# Side-chain replacements in a minibinder against a bacterial DUF1499 protein

The site on this bacterial DUF1499 domain-containing protein is built mostly from loops, in which hydrophobic side chains lie among glycines and polar groups. A binder has to cover the nonpolar surface while leaving the polar groups with hydrogen-bond partners. The starting design is a helical minibinder of 63 residues.

Target sequence: MIFTGKRPDNLGVRDGKLAPCPPSPNCVSSQASDPLHQIAPLSFTSNPEQALSKLKGIIQSLPRTKLITETEDYLYAEFKSGLMGFVDDVEFYLDHNSNIIHMRSASRLGYGDLGVNRQRIETIRSKFN

Starting design: DQEKLIEDALKSIYENRKYFAKKLKTEEKMDEFMKDDLNPVTGFMSEKEKKEFKEKIKKILKQ

Co-folded model of the target and the binder:
Amino acid sequence: MIFTGKRPDNLGVRDGKLAPCPPSPNCVSSQASDPLHQIAPLSFTSNPEQALSKLKGIIQSLPRTKLITETEDYLYAEFKSGLMGFVDDVEFYLDHNSNIIHMRSASRLGYGDLGVNRQRIETIRSKFN
Amino acid sequence: DQEKLIEDALKSIYENRKYFAKKLKTEEKMDEFMKDDLNPVTGFMSEKEKKEFKEKIKKILKQ
Repeated sequence: MIFTGKRPDNLGVRDGKLAPCPPSPNCVSSQASDPLHQIAPLSFTSNPEQALSKLKGIIQSLPRTKLITETEDYLYAEFKSGLMGFVDDVEFYLDHNSNIIHMRSASRLGYGDLGVNRQRIETIRSKFN
Repeated sequence: DQEKLIEDALKSIYENRKYFAKKLKTEEKMDEFMKDDLNPVTGFMSEKEKKEFKEKIKKILKQ
């Protein structure tokens, strides 16, 4: 039995925003305002190209990741669990006006995530800073 | 439906029990599996429910 789930239809950036988190706690977003889903964005002082290149290198260093989409200001990667194949979708959007990178990390299936989406983001933040 | 996801996960573990038994030989590997792999299944369970679910998996892997 395969637990990959279906790739969501709401990936990408629309009017400067990543998709909102659903009510479930297995999603974090730097554009959410509520404590359940809120995380801080990444900030950078380098040029945008250098910031995204650094972030891409970090994402590709993590186990079981697959970079799916890369544009001038957007990265999307899948993180797959090691044995069951559950997928979390992780997105990054660079806002040129504010020198920050917005982030969203969300599980495709289930309701809870034991904090793994938030932990992933904090691991990336630690490596990015 | 959370109950369906739980049932489907147990079914998949049973169907592939020789594989999982090899991968989950130690308590450390079982705990990693519970957190890093099964979080969509167990993510809203109480600590008691998670312990019971882990014991169900261990019983499956003995077969």

All structures and effects described here are model predictions, and none has been checked by experiment. Each design is made from the running best and compared with it. Replacements always refer to binder positions.

## 1. S12L

S12, in binder helix 1, rests against target F3. Replacing it with leucine likely makes the design a much looser binder than the starting one.

L12 keeps the contact with target F3 and also reaches I2 and M84, so the contacts alone do not explain the loss. Its branched shape may fit this space poorly. The replacement is dropped.

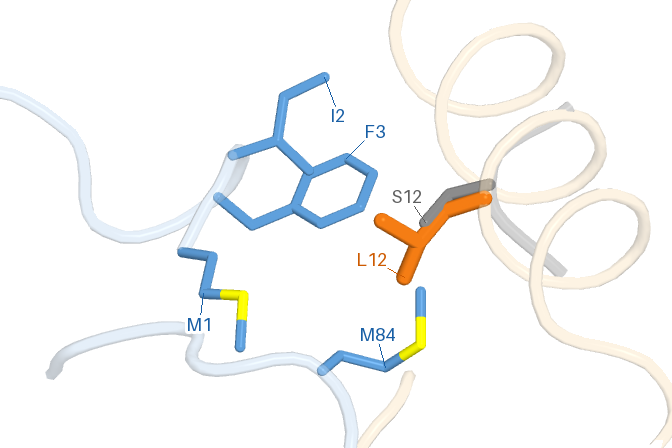
S12L beside target M1, I2, F3 and M84, with the old side chain in gray, the new one in orange and target residues in blue. In every panel, a dashed line is a polar contact in that particular model; the discussion ignores those that don't recur across predictions.

## 2. K35H

K35, in binder helix 2, lies against target V116 and is replaced by histidine. The predicted effect is a large fall in affinity.

The variant cannot be placed reliably on the target. A plausible reading is that lysine's flexible methylene chain can lie along the valine in a way that a shorter, polar ring cannot. The binder keeps K35.

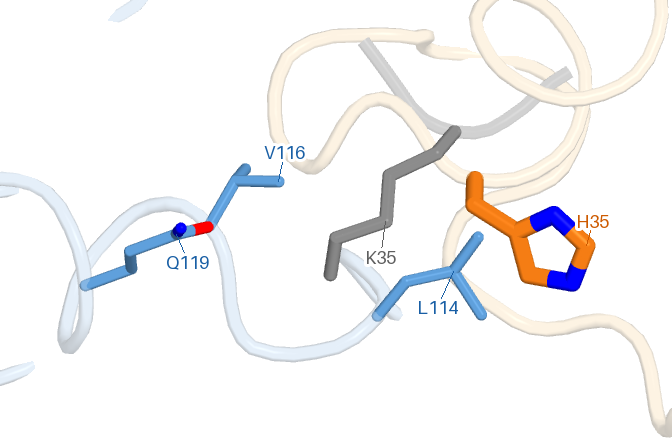
K35H, laid onto the earlier design's pose, with target L114, V116 and Q119.

## 3. D8F

D8, in binder helix 1, touches M1 and F3 at the target's N terminus. Phenylalanine in its place is predicted to leave the design a weaker binder.

F8 still meets target F3 but no longer touches M1. Hydrophobic neighbors do not guarantee that a hydrophobic replacement helps, and a small, well-solvated side chain may suit this position better. D8 stays.

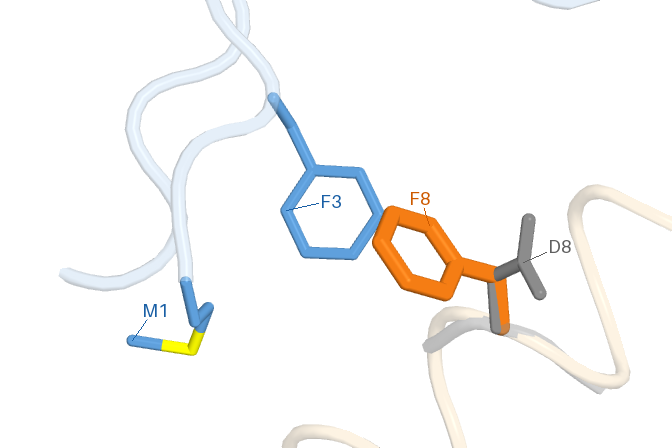
D8F with target M1 and F3.

## 4. P40M

P40, in binder helix 2, sits against target F86. Methionine here likely makes the design a much looser binder than the running best.

No dependable binding geometry emerges. Proline's compact ring often stacks well on aromatic side chains and also restricts the backbone, and a long, flexible residue may sacrifice both features. P40 is retained.

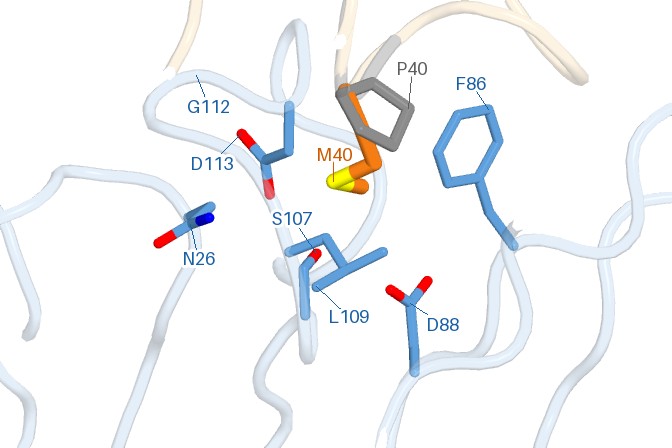
P40M amid target residues including F86, D88, S107 and L109.

## 5. F20A

F20, in binder helix 1, covers target L83 and M84 and is cut back to alanine. This sharply lowers the computed affinity.

The modelled complex is too uncertain for contacts to be assigned. A methyl group probably cannot replace the ring's coverage of these hydrophobic loop residues, and the binder's own packing may also suffer. The design is set aside.

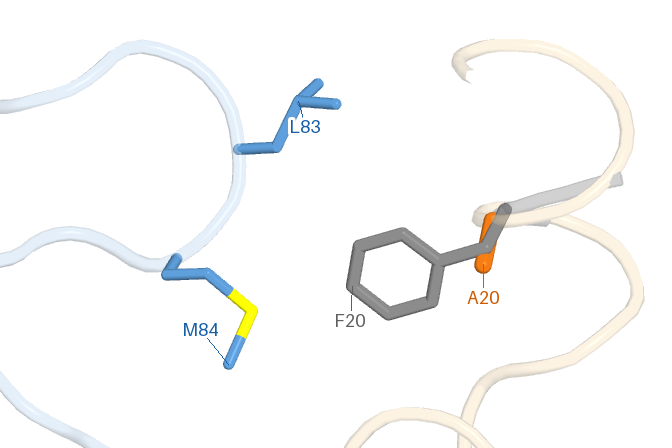
F20A, superimposed on the earlier design's pose, with target L83 and M84.

## 6. D8E/N39R

Binder D8 contacts target M1 and F3, while N39 in helix 2 fits against target D113, L114 and V116. D8E/N39R is expected to leave the design a much weaker binder.

Neither new side chain has a trustworthy placement. Arginine might seem a natural partner for target D113, but it may be too long for the space asparagine occupies. Its effect cannot be separated from that of the longer acid at position 8, and neither is kept.

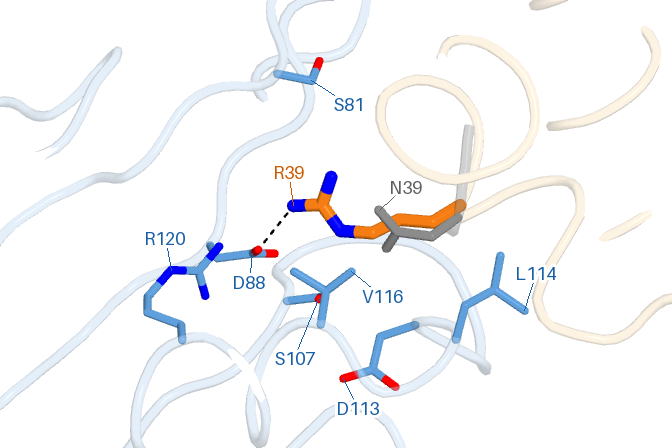
N39R with nearby target residues, including D113, L114, V116 and R120.

## 7. D8I/K23F

Two charged residues of binder helix 1 become hydrophobic: D8, next to target M1 and F3, and K23, next to target L83. The pair likely makes the design a far looser binder than the running best.

The binding mode is unresolved. Both positions may prefer side chains whose charged ends can face water, although either replacement could account for most of the loss. Both are discarded.

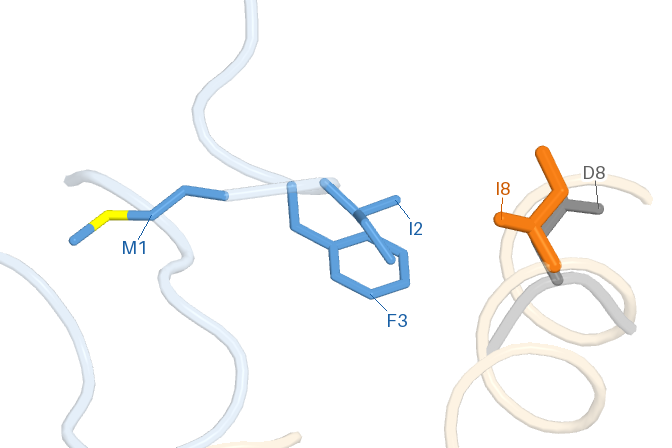
D8I with target M1, I2 and F3.

## 8. D37T

D37, in binder helix 2, hydrogen-bonds to target S81 and to the backbone of G82, L83 and M84, nestling against that loop. Its replacement by threonine greatly lowers the predicted affinity.

The variant has no well-defined position on the target. A carboxylate can accept hydrogen bonds from several loop donors at once, an arrangement that neutral, β-branched threonine is unlikely to reproduce. D37 stays.

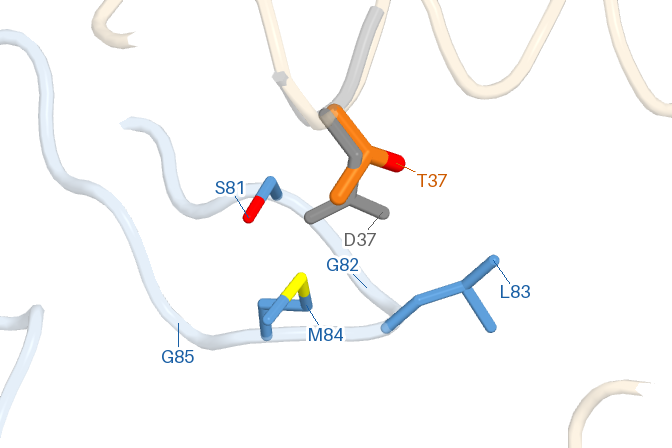
D37T at the target loop from S81 to G85.

## 9. I13V

I13, in binder helix 1, contacts target M84. Valine, smaller by one carbon, is predicted to leave the design a much weaker binder.

The new contacts cannot be read with confidence. The size of the loss suggests that packing around target M84 depends on isoleucine's full reach, however conservative the replacement looks. The starting design remains the running best.

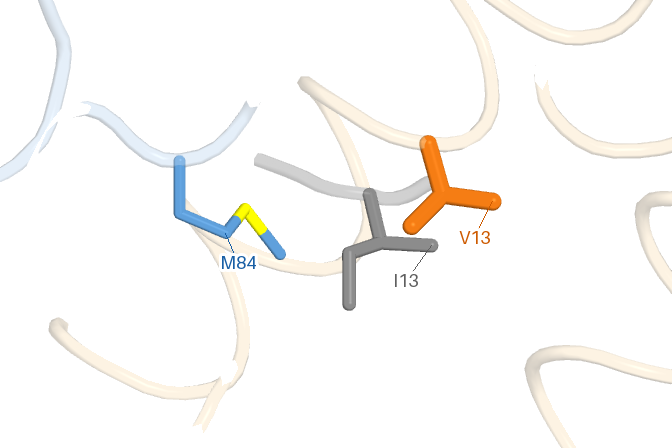
I13V with target M84.

## 10. K50A

K50, in binder helix 3, only grazes target L114. Alanine here likely makes the design a tighter binder than the running best.

A50 has no persistent contact with the target, so no new interaction explains the gain. Alanine may stabilize the helix, or it may help by removing a flexible, charged group from beside a leucine. K50A is carried forward.

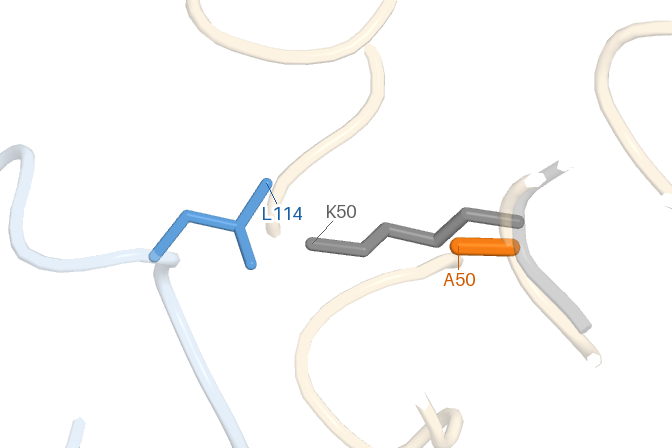
K50A with target L114.

## 11. K23E

Binder K23 leans on target L83, and glutamate reverses its charge. The predicted affinity stays about the same.

E23 touches target L83 just as lysine does. The contact probably relies on the methylene groups common to both residues, with the sign of the charge mattering little. The running best keeps K23.

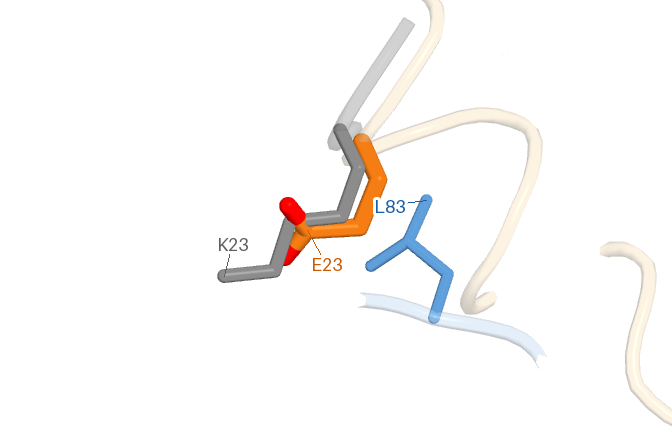
K23E with target L83.

## 12. T26S/N39P

T26 lies in a binder loop with no lasting target contact, whereas binder N39 meets target D113, L114 and V116. T26S/N39P is expected to leave the design a far weaker binder.

No reliable complex is obtained. Proline at position 39 removes the side-chain amide and may distort helix 2 directly before P40. That is the likelier cause, but a contribution from T26S cannot be excluded. Neither is adopted.

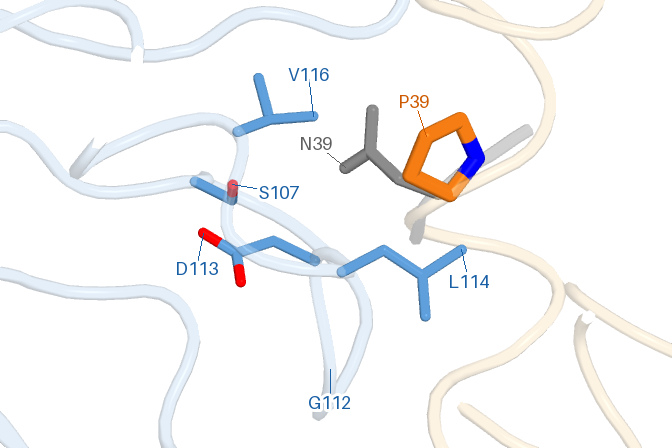
N39P with target S107, G112, D113, L114 and V116.

## 13. S12F

Binder S12, which touches target F3 from helix 1, now becomes phenylalanine. This likely makes the design a tighter binder than the running best.

F12 spans target F3 and M84, while binder D37 loses its hydrogen bond to the backbone of target G82. Leucine reaches F3 and M84 too and fares badly, so hydrophobicity alone is not enough. A flat aromatic ring probably fits better between the target's phenyl ring and methionine chain. S12F joins K50A in the running best.

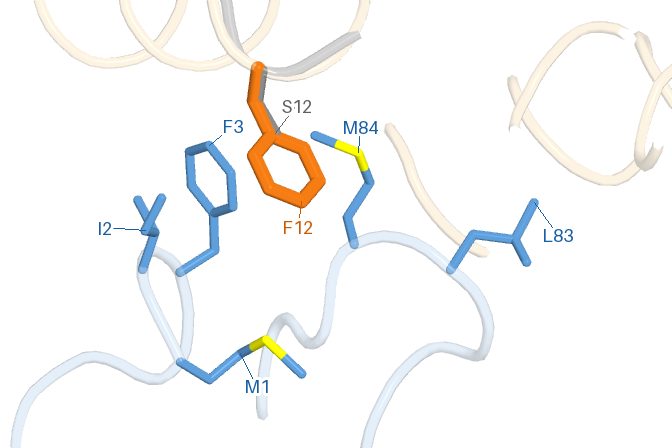
S12F with target M1, I2, F3, L83 and M84.

## 14. T42I/F44G

T42, in binder helix 2, brushes target L114, and F44 in the following loop rests on target Y111. Together, T42I and F44G raise the predicted affinity.

I42 now packs against target L114, while G44 makes only glancing contact with target Y111 and G112. Elsewhere, binder Q2 gains a contact with target G110. Isoleucine plausibly offers the leucine a better nonpolar partner, and glycine may let the binder settle differently against the target loop. Neither replacement is tested alone, so the gain belongs to the pair, and both are carried forward.

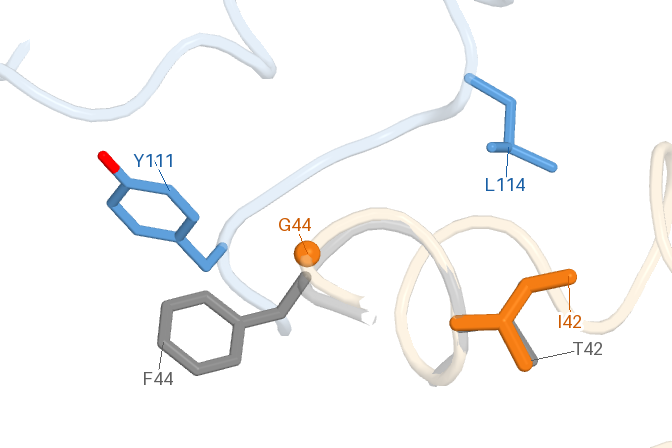
T42I/F44G with target Y111 and L114.

## 15. Y19W/D37Y

Y19, in binder helix 1, touches target L83, and binder D37 hydrogen-bonds to target S81 and the backbone of L83 and M84. Y19W/D37Y is predicted to leave the design a much weaker binder.

Its placement on the target is uncertain. Loss of the carboxylate is a likely cause, as with D37T, though the larger ring at position 19 may add to the damage. The running best is unchanged.

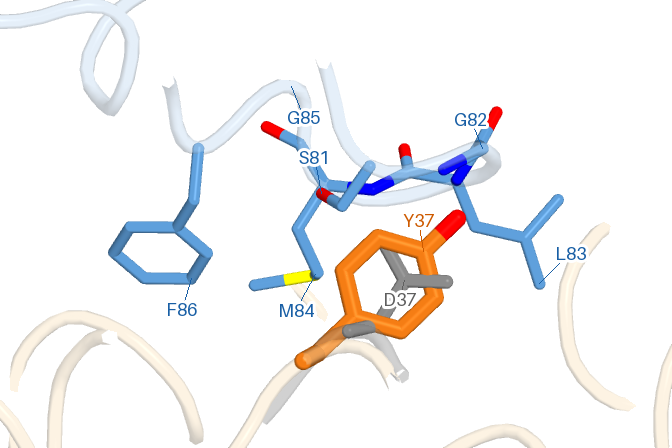
D37Y, laid onto the earlier design's pose, with target residues S81 through F86.

## 16. P40Y

Binder P40, which lies against target F86, is replaced by tyrosine. This likely makes the design a far looser binder than the running best.

Y40 touches target F86, D88 and S107 and hydrogen-bonds to D88, but binder V41 loses its contact with F86. As with methionine, the larger residue probably disturbs a close fit that proline supports, and the added contacts do not compensate. P40 is retained.

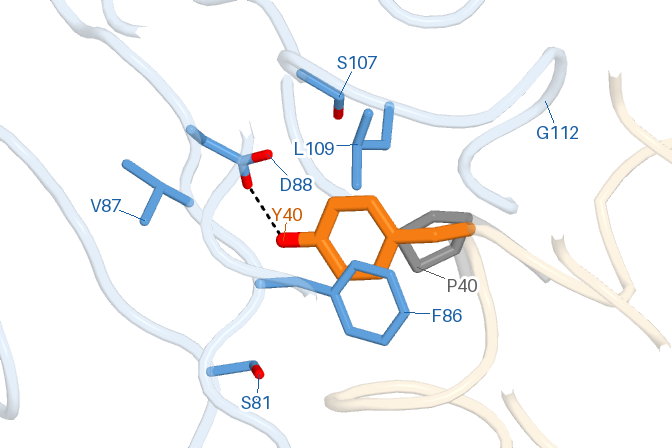
P40Y among target residues including F86, D88 and S107.

## The final design

The best design overall is design 14, which carries S12F/T42I/F44G/K50A. It is predicted to bind far more tightly than the starting design, and its interface is modelled with confidence.

Final sequence: DQEKLIEDALKFIYENRKYFAKKLKTEEKMDEFMKDDLNPVIGGMSEKEAKEFKEKIKKILKQ

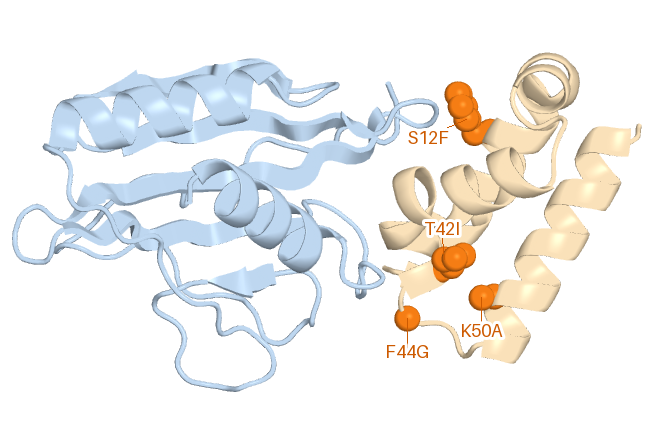
The whole final complex, with the target in pale blue, the binder in pale orange and the side chains that differ from the start as orange spheres.

## What this target wants from a binder

The predictions favor a binder that surrounds target L83 and M84 with hydrophobic side chains while hydrogen-bonding to their backbone. Binder D37 supplies the hydrogen bonds, and I13, Y19, F20, F33 and L38 supply the cover, although F33 and L38 are never varied. An aromatic ring at binder position 12 links this patch to target F3.

Along helix 2, the favored arrangement places compact P40 and V41 against target F86, with K35 and N39 beside target V116. Nonpolar I42 against target L114 is favored in combination with G44, as is alanine at binder position 50. Position 23 accepts either lysine or glutamate.

The predictions argue against shrinking binder I13 or F20, removing the D37 carboxylate or enlarging P40. They also disfavor leucine at position 12, histidine at 35 and phenylalanine at 8. Arginine and proline at position 39 are suspect, though each appears only in a pair. Extra contacts alone do not improve predicted binding: the side chain that makes them apparently must also suit the shape of the site.